Side-chain replacements in a minibinder against Drosophila odorant-binding protein 69a

A glutamine set among the valines and lysines of a helix marked this binding site on Drosophila odorant-binding protein 69a. The binder was a helical miniprotein of 88 residues. Every structure and binding outcome described here was computed, and none was measured.

Target sequence: MYSKTLGLTLALLVLCSAITPHQAWEIPDVVRKQVKKLHARCITTTGVSEELVSQAHKGDLPNDQTFKCFLHCMFEMVGLIDSDNVMHLESLVDVLPVEIHSKILNLVDACGTKKGVDGCDTAYQSVQCYIKTDGPFIKAAVDDLLG

Starting binder: NRRGRRFRRGLLRLYRRLMRYIDDPRIRRQFRKFFDFMFDILDDIGDTFTAASARFIIRMIRAFIKQFRGYHAYRQFRRAFRRFVRAV

Predicted structure:
């Protein structure tokens, strides 16, 4: 078990406190609430089972079409994949703290868009690449957002 | 609160103005989904809306608009966005 994901999360919180004033609802709580709402909406839209989503949260991405489309739904709703199925992970640089910008840009540089047979497959293959490139960072981000 | 209601009216005007420049139905759907998400965030913030809330939403919209640098209406998108930021 790696604690590198916990260390990154702690460093991010310290830097957010030092650089910008924080409010309980401003960044983590408001975002978490919206991510949970999107999560529920995308489950309904795609029909993915909560069992498969729970499996993915444990770090095992199911090779299932409904799960792939669930990922696409999540990225589309927050604006990280466009209508031409191009990933825009770099957009996070404008919204997130400066301390993780290099991590985001490294994922963009290493992965770009892993174009699949459709948008669902593109989202799936892109996330596979992100995990292969920096799995600890991805796990920390997912754990922080979904708790 | 009154600050949040002003921001919401400004956001709605921005959305309507942007949609006037978009003729591609795929891009129109993409903008609709993104702005629905922005309105959902704003509605959930409710009475706890602050200047920090405004800055966060403005940054999200800016990042979204930048994705369309190659679209023929991009200059109009940037102009509409700047107008929105000044008004709120």
């Amino acid at each position: 078990m790696y604690s590198k994901t916990l260390g990154l999360t702690l460093a991010l919180l310290v830097l957010c406190s030092a650089i910008t004033p924080h409010q309980a609802w401003e960044i983590p709580d408001v975002v978490r609430k919206q991510v949970k709402k999107l999560h529920a909406r995308c489950i309904t839209t795609t029909g993915v089972s909560e069992e498969l989503v729970s499996q993915a949260h444990k770090g095992d991405l199911p090779n299932d079409q409904t799960f792939k489309c669930f990922l696409h739904c999540m990225f589309e709703m927050v604006g990280l994949i466009d209508s031409d199925n191009v990933m825009h992970l770099e957009s996070l640089v404008d919204v997130l703290p400066v301390e993780i910008h290099s991590k985001i840009l490294n994922l963009v540089d290493a992965c770009g868009t892993k174009k699949g047979v459709d948008g669902c497959d593109t989202a799936y293959q892109s996330v596979q690449c992100y995990i292969k490139t920096d799995g600890p960072f991805i796990k920390a981000a997912v754990d922080d957002l979904l708790g | 609160n009154r600050r949040g209601r002003r921001f919401r009216r400004g956001l709605l005007r921005l959305y309507r103005r942007l949609m006037r420049y978009i003729d591609d139905p795929r891009i129109r759907r993409q903008f609709r989904k993104f702005f629905d998400f922005m309105f959902d965030i704003l509605d959930d913030i409710g009475d706890t809306f602050t200047a920090a809330s405004a800055r966060f939403i403005i940054r999200m919209i800016r990042a979204f608009i930048k994705q369309f640098r190659g679209y023929h209406a991009y200059r109009q998108f940037r102009r509409a966005f700047r107008r929105f930021v000044r008004a709120v």

In the starting model, binder helix 2 ran from the target's loop at D82 to D84, past V78, to that glutamine, Q34, and nearby V30. Binder helix 3 lay against target V31, H88, S91, D94 and V95. Each round was compared with the working design, the best sequence up to that point.

Round 1. With A63V, predicted affinity fell. Binder A63, in helix 3, had sat against target S91 and D94, and the variant could not be placed reliably on the target. A branched side chain may have been too bulky where the helices approached each other. Alanine stayed.

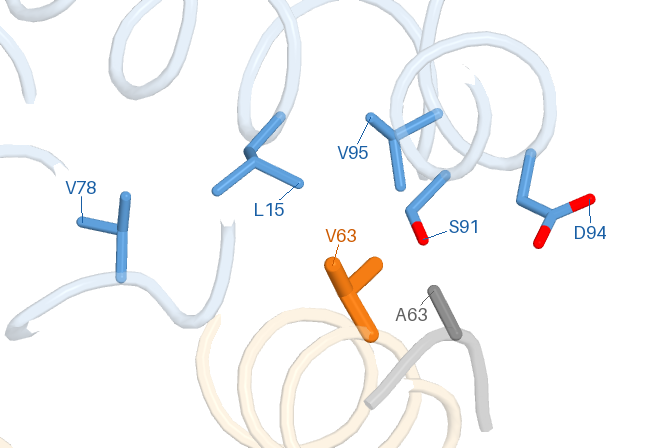
A63V with target L15, V78, S91, D94 and V95, showing the old side chain in gray, the new in orange and target residues in blue. Here and below, any dashes link polar atoms that lie close in one sampled model; a bond that most other predictions lack is treated as absent in the text.

Round 2. I45L/S53H raised predicted affinity greatly. In helix 2, leucine kept the isoleucine's contact with target V30. In helix 3, H53 grazed target P28 and V30, where serine had made no lasting contact. Binder I41 also reached target V30, binder D44 switched its salt bridge from target K37 to K33, and binder R59 gained a hydrogen bond to the backbone of target V95. The interface seemed to have settled more snugly, though neither replacement could be credited alone. Both entered the working design.

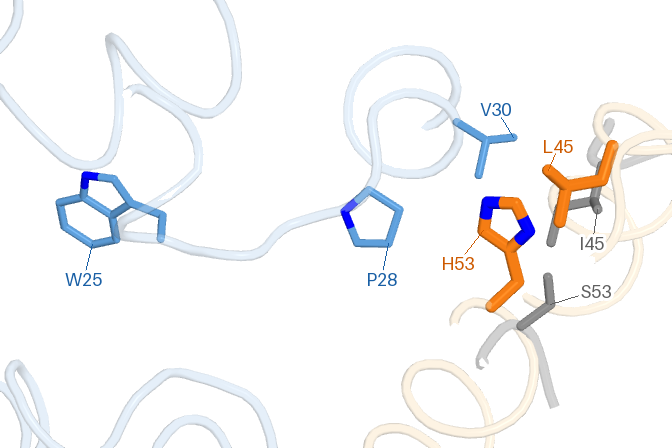
I45L/S53H with target W25, P28 and V30.

Round 3. R59A was predicted to bind far worse. Alanine in helix 3 only brushed target D94 and V95 and could not supply the arginine's hydrogen bond to the V95 backbone. Binder F64 also lost contact with target G79. The position apparently needed a long hydrogen-bond donor, and arginine was retained.

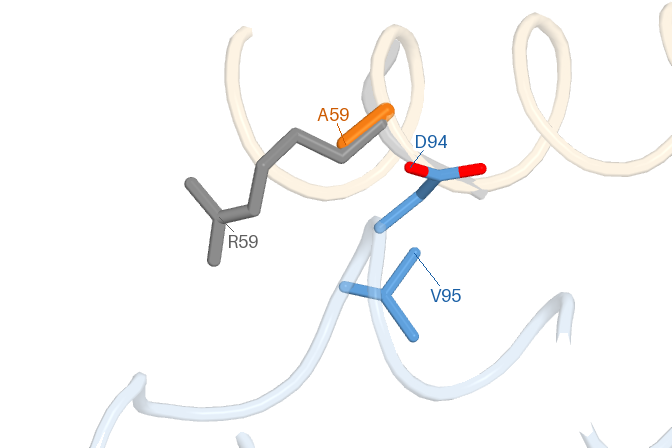
R59A with target D94 and V95.

Round 4. R26K/Q67R decreased predicted affinity sharply. In helix 2, lysine touched target S83 but lost the arginine's hydrogen bond to its backbone and the salt bridge to target D84. In helix 3, R67 still reached target G79 and H88 but lacked the glutamine's hydrogen bond to S91. Binder D44 also lost its bond to target Q34. Either replacement could have been responsible, and both were dropped.

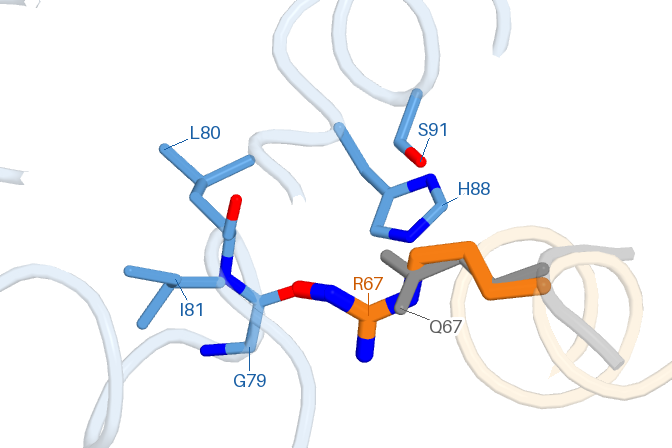
Q67R with target G79, L80, I81, H88 and S91.

Round 5. After K66Y, predicted affinity fell steeply. The helix 3 lysine had lain against target D94 and paired with its charge, whereas tyrosine found no consistent partner. The bond from binder R59 to target V95 disappeared too. This suggested that a positive charge mattered beside D94, and lysine remained.

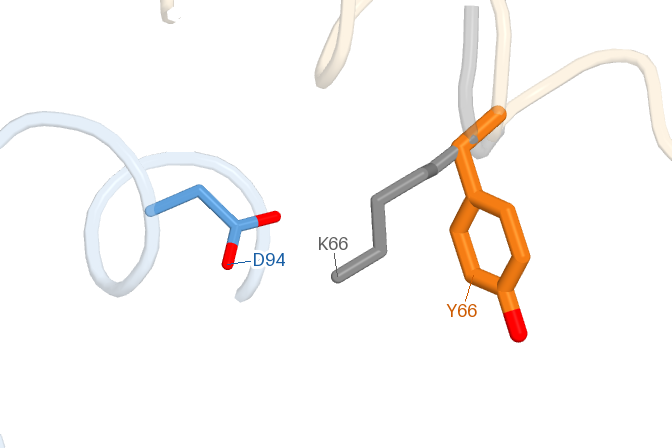
K66Y with target D94.

Round 6. D40L/Q67L was predicted to bind much worse. L40, in helix 2, gave up a salt bridge to target R41. L67 stayed against target G79 and H88, but its nonpolar side chain could not hydrogen-bond to the G79 backbone or S91. Other losses included the contact of binder F37 with target L38 and the salt bridge from binder R26 to target D84. The missing glutamine bonds were a plausible but unisolated cause, and the pair was discarded.

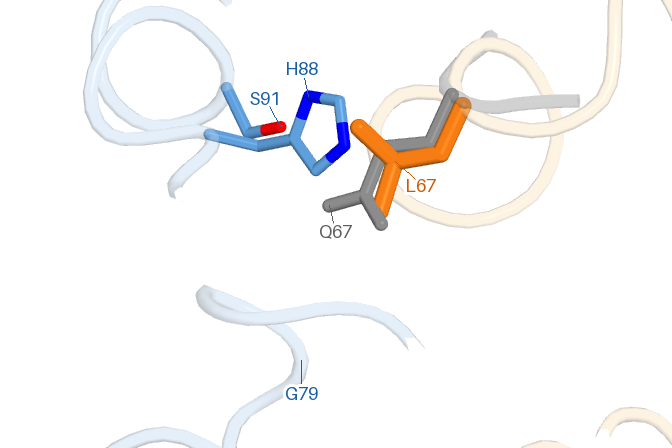
Q67L with target G79, H88 and S91.

Round 7. D40A/M60A left predicted affinity about the same. A40 lost the salt bridge to target R41 and only skimmed Q34. In helix 3, A60 kept little of the methionine's contact with target V95, and binder R59 lost its bond there. Either these losses mattered little or the replacements offset each other. The working design was unchanged.

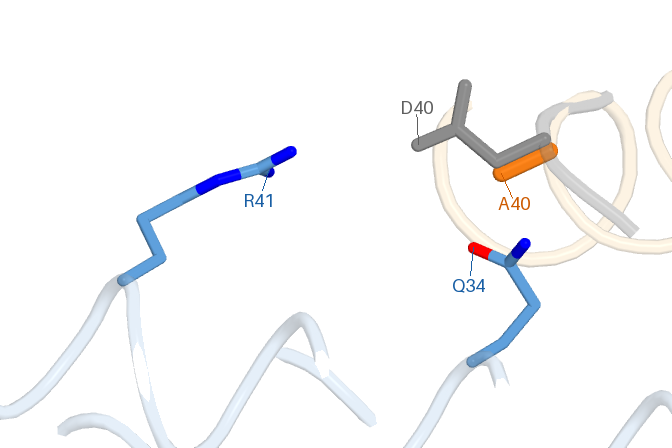
D40A with target Q34 and R41.

Round 8. With D44E/K66Y, predicted affinity decreased. The longer glutamate in helix 2 formed salt bridges to both target K33 and K37, but gave up the aspartate's hydrogen bond to Q34. Y66 again failed to engage target D94. The decline was smaller than with K66Y alone, so glutamate may have compensated in part. Neither was kept.

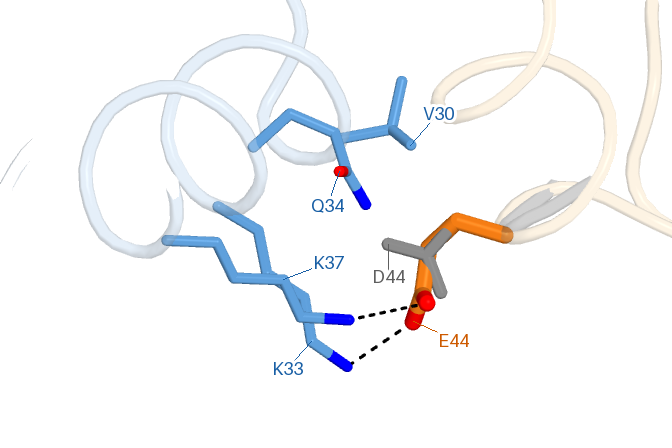
D44E with target V30, K33, Q34 and K37.

Round 9. I41R/D44Y brought a large fall in predicted affinity. In helix 2, I41 had rested against target V30 and Q34, while D44 had bonded to target K33 and Q34. The variant had no dependable docked arrangement, so its contacts could not be read. Adding a positive charge and removing a negative one near the target's lysines was probably unfavorable, as perhaps was the extra bulk. Both were rejected.

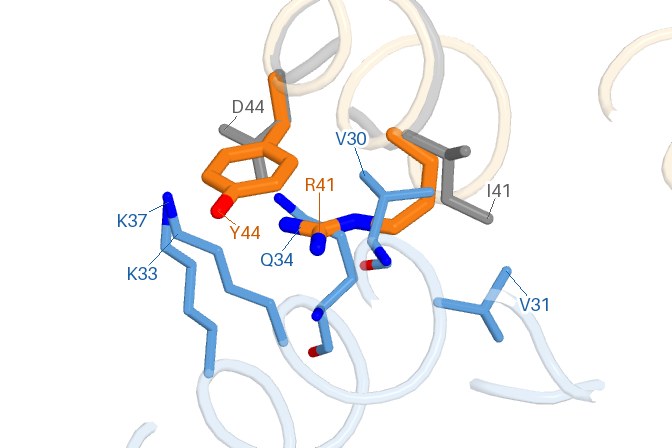
I41R/D44Y laid onto the earlier design's pose, with target V30, V31, K33, Q34 and K37.

Round 10. I27S/D40T was predicted to bind worse. Binder position 27, in helix 2, made only glancing contact with target S83 as either residue. T40 traded the salt bridge to target R41 for contact with Q34, and binder F64 came away from target G79. Serine might have weakened the binder's own packing, or threonine its helix, but the contacts did not settle this. Neither went forward.

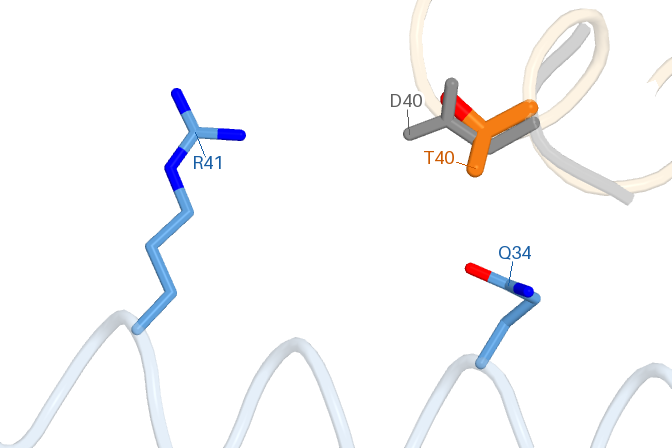
D40T with target Q34 and R41.

Round 11. F34W/F64W lowered predicted affinity substantially. In helix 2, W34 exchanged the phenylalanine's contact with target V78 for contact with G79 and a hydrogen bond to the E76 backbone. In helix 3, W64 scarcely met target G79, where F64 had rested. Binder Q30 also lost its hydrogen bonds to target S83. One or both larger rings probably fitted this surface poorly, and the phenylalanines stayed.

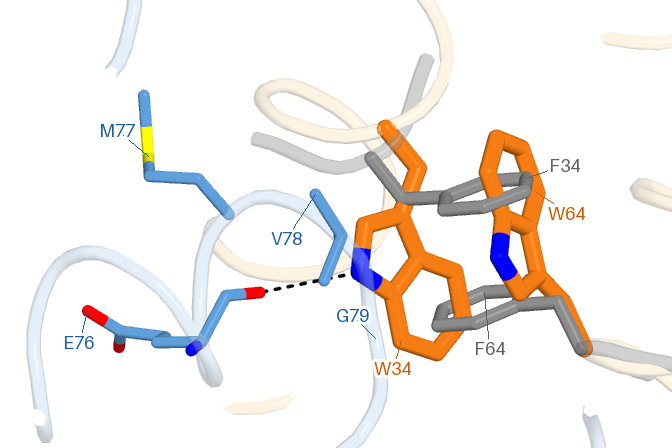
F34W/F64W with target E76, M77, V78 and G79.

Round 12. With D40A alone, predicted affinity increased. The salt bridge to target R41 was gone and alanine only lightly touched Q34, so the contacts did not explain the gain. Alanine favors helices, and it may also have avoided the cost of partly burying a charge. In hindsight, M60A had probably cancelled this benefit in round 7. D40A joined the working design.

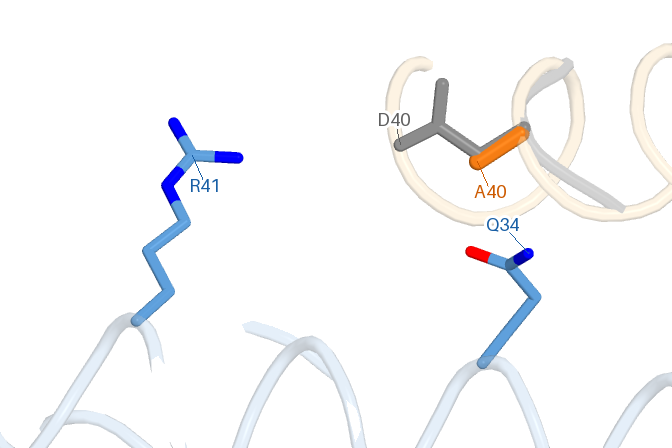
D40A with target Q34 and R41.

Round 13. L42V/F49M was predicted to bind better. Neither binder position, 42 in helix 2 or 49 in the following loop, touched the target consistently before or after. Binder A40 settled against target Q34, while binder A63 lost contact with target D94. The effect was presumably indirect, perhaps through the packing of the binder's helices. The two were carried forward together.

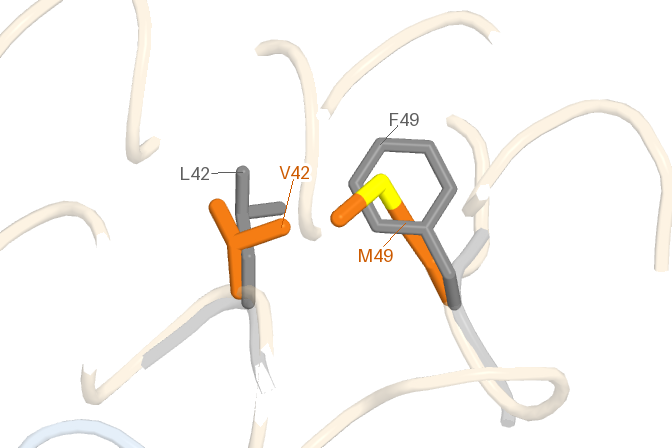
L42V/F49M, with no target residue close enough to be drawn.

Round 14. F37V made predicted affinity fall sharply. The ring in helix 2 had spanned target Q34, V35, L38 and V78, whereas valine reached only L38 and M77. Binder A40 also slipped off target Q34. Valine appeared too small to cover this largely hydrophobic patch between target helices, so phenylalanine remained.

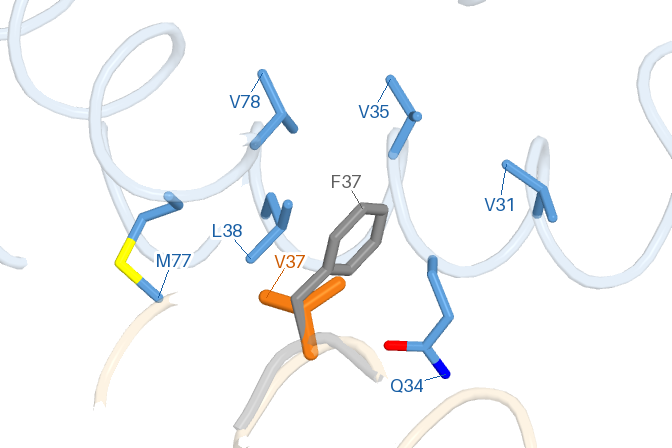
F37V with target V31, Q34, V35, L38, M77 and V78.

Round 15. With R26M/K33R, predicted affinity was essentially unchanged. M26 touched target S83 but lost the arginine's backbone hydrogen bond and its salt bridge to D84. Binder R33, also in helix 2, stayed against target M77 but lost the lysine's pairing with E76. These polar contacts seemed dispensable, although opposing effects could not be excluded. The pair was not adopted.

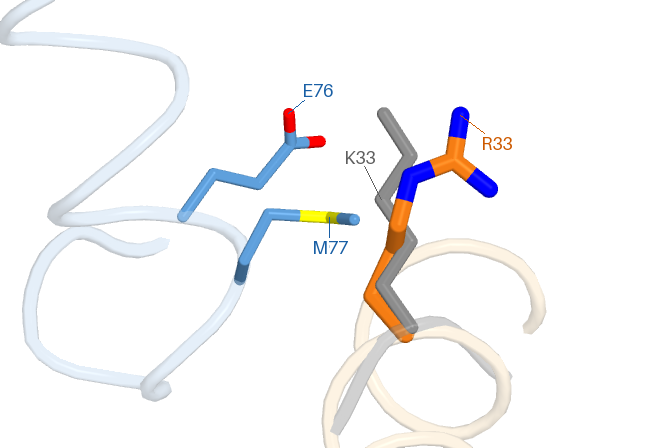
Binder K33R with target E76 and M77.

Round 16. A40S was predicted to bind about equally well. Serine kept the contact with target Q34 and added a hydrogen bond to it. That bond may only have repaid the cost of taking a hydroxyl out of water. Alanine stayed.

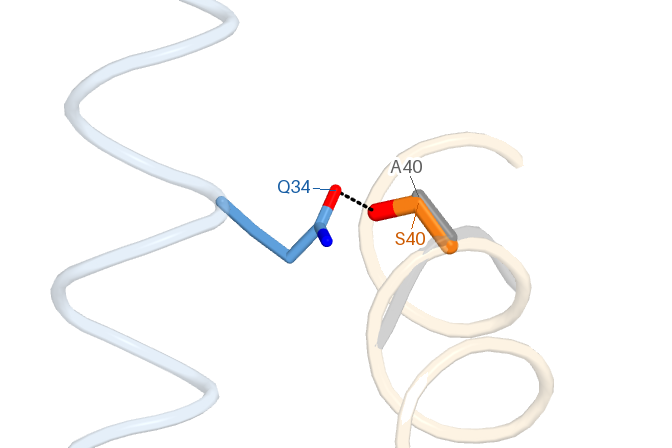
A40S with target Q34.

The best design overall was that of round 13, which carried D40A/L42V/I45L/F49M/S53H. It was predicted to bind far better than the start, and its interface was modelled with confidence.

Final binder: NRRGRRFRRGLLRLYRRLMRYIDDPRIRRQFRKFFDFMFAIVDDLGDTMTAAHARFIIRMIRAFIKQFRGYHAYRQFRRAFRRFVRAV

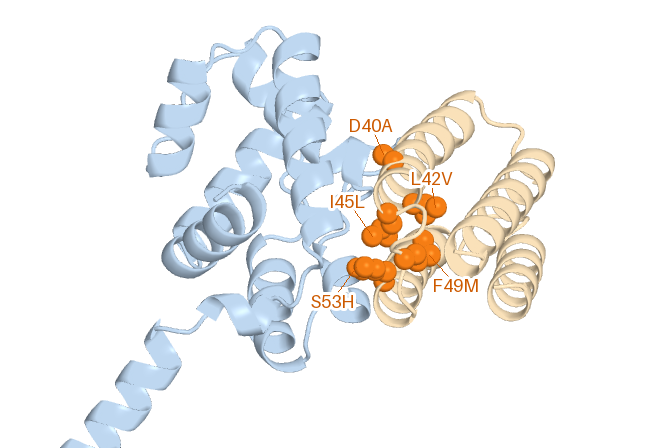
The final complex, with the target in pale blue, the binder in pale orange and side chains that differ from the start as orange spheres.

For this target, the predictions favored a hydrophobic center flanked by well-placed polar groups. The clearest evidence supported a large aromatic side chain at binder position 37 over target V35, L38 and V78, an arginine at 59 for the target's V95 backbone, and a lysine at 66 opposite target D94. Small residues suited binder positions 63 (alanine, against target S91) and 40 (alanine or serine, against target Q34).

Paired replacements gave less direct support for binder I41, L45 and H53 around target V30, an acidic residue at 44 near the target's lysines, M60 against target V95, F34 and F64 over target V78 and G79, and Q67 bonding to target G79 and S91. The predictions disfavored shrinking binder positions 37 or 59, putting valine at 63, replacing the charge at 66 with tyrosine, and enlarging 34 and 64 together. They also gave no reason to preserve every salt bridge, since the design did better without the one to target R41.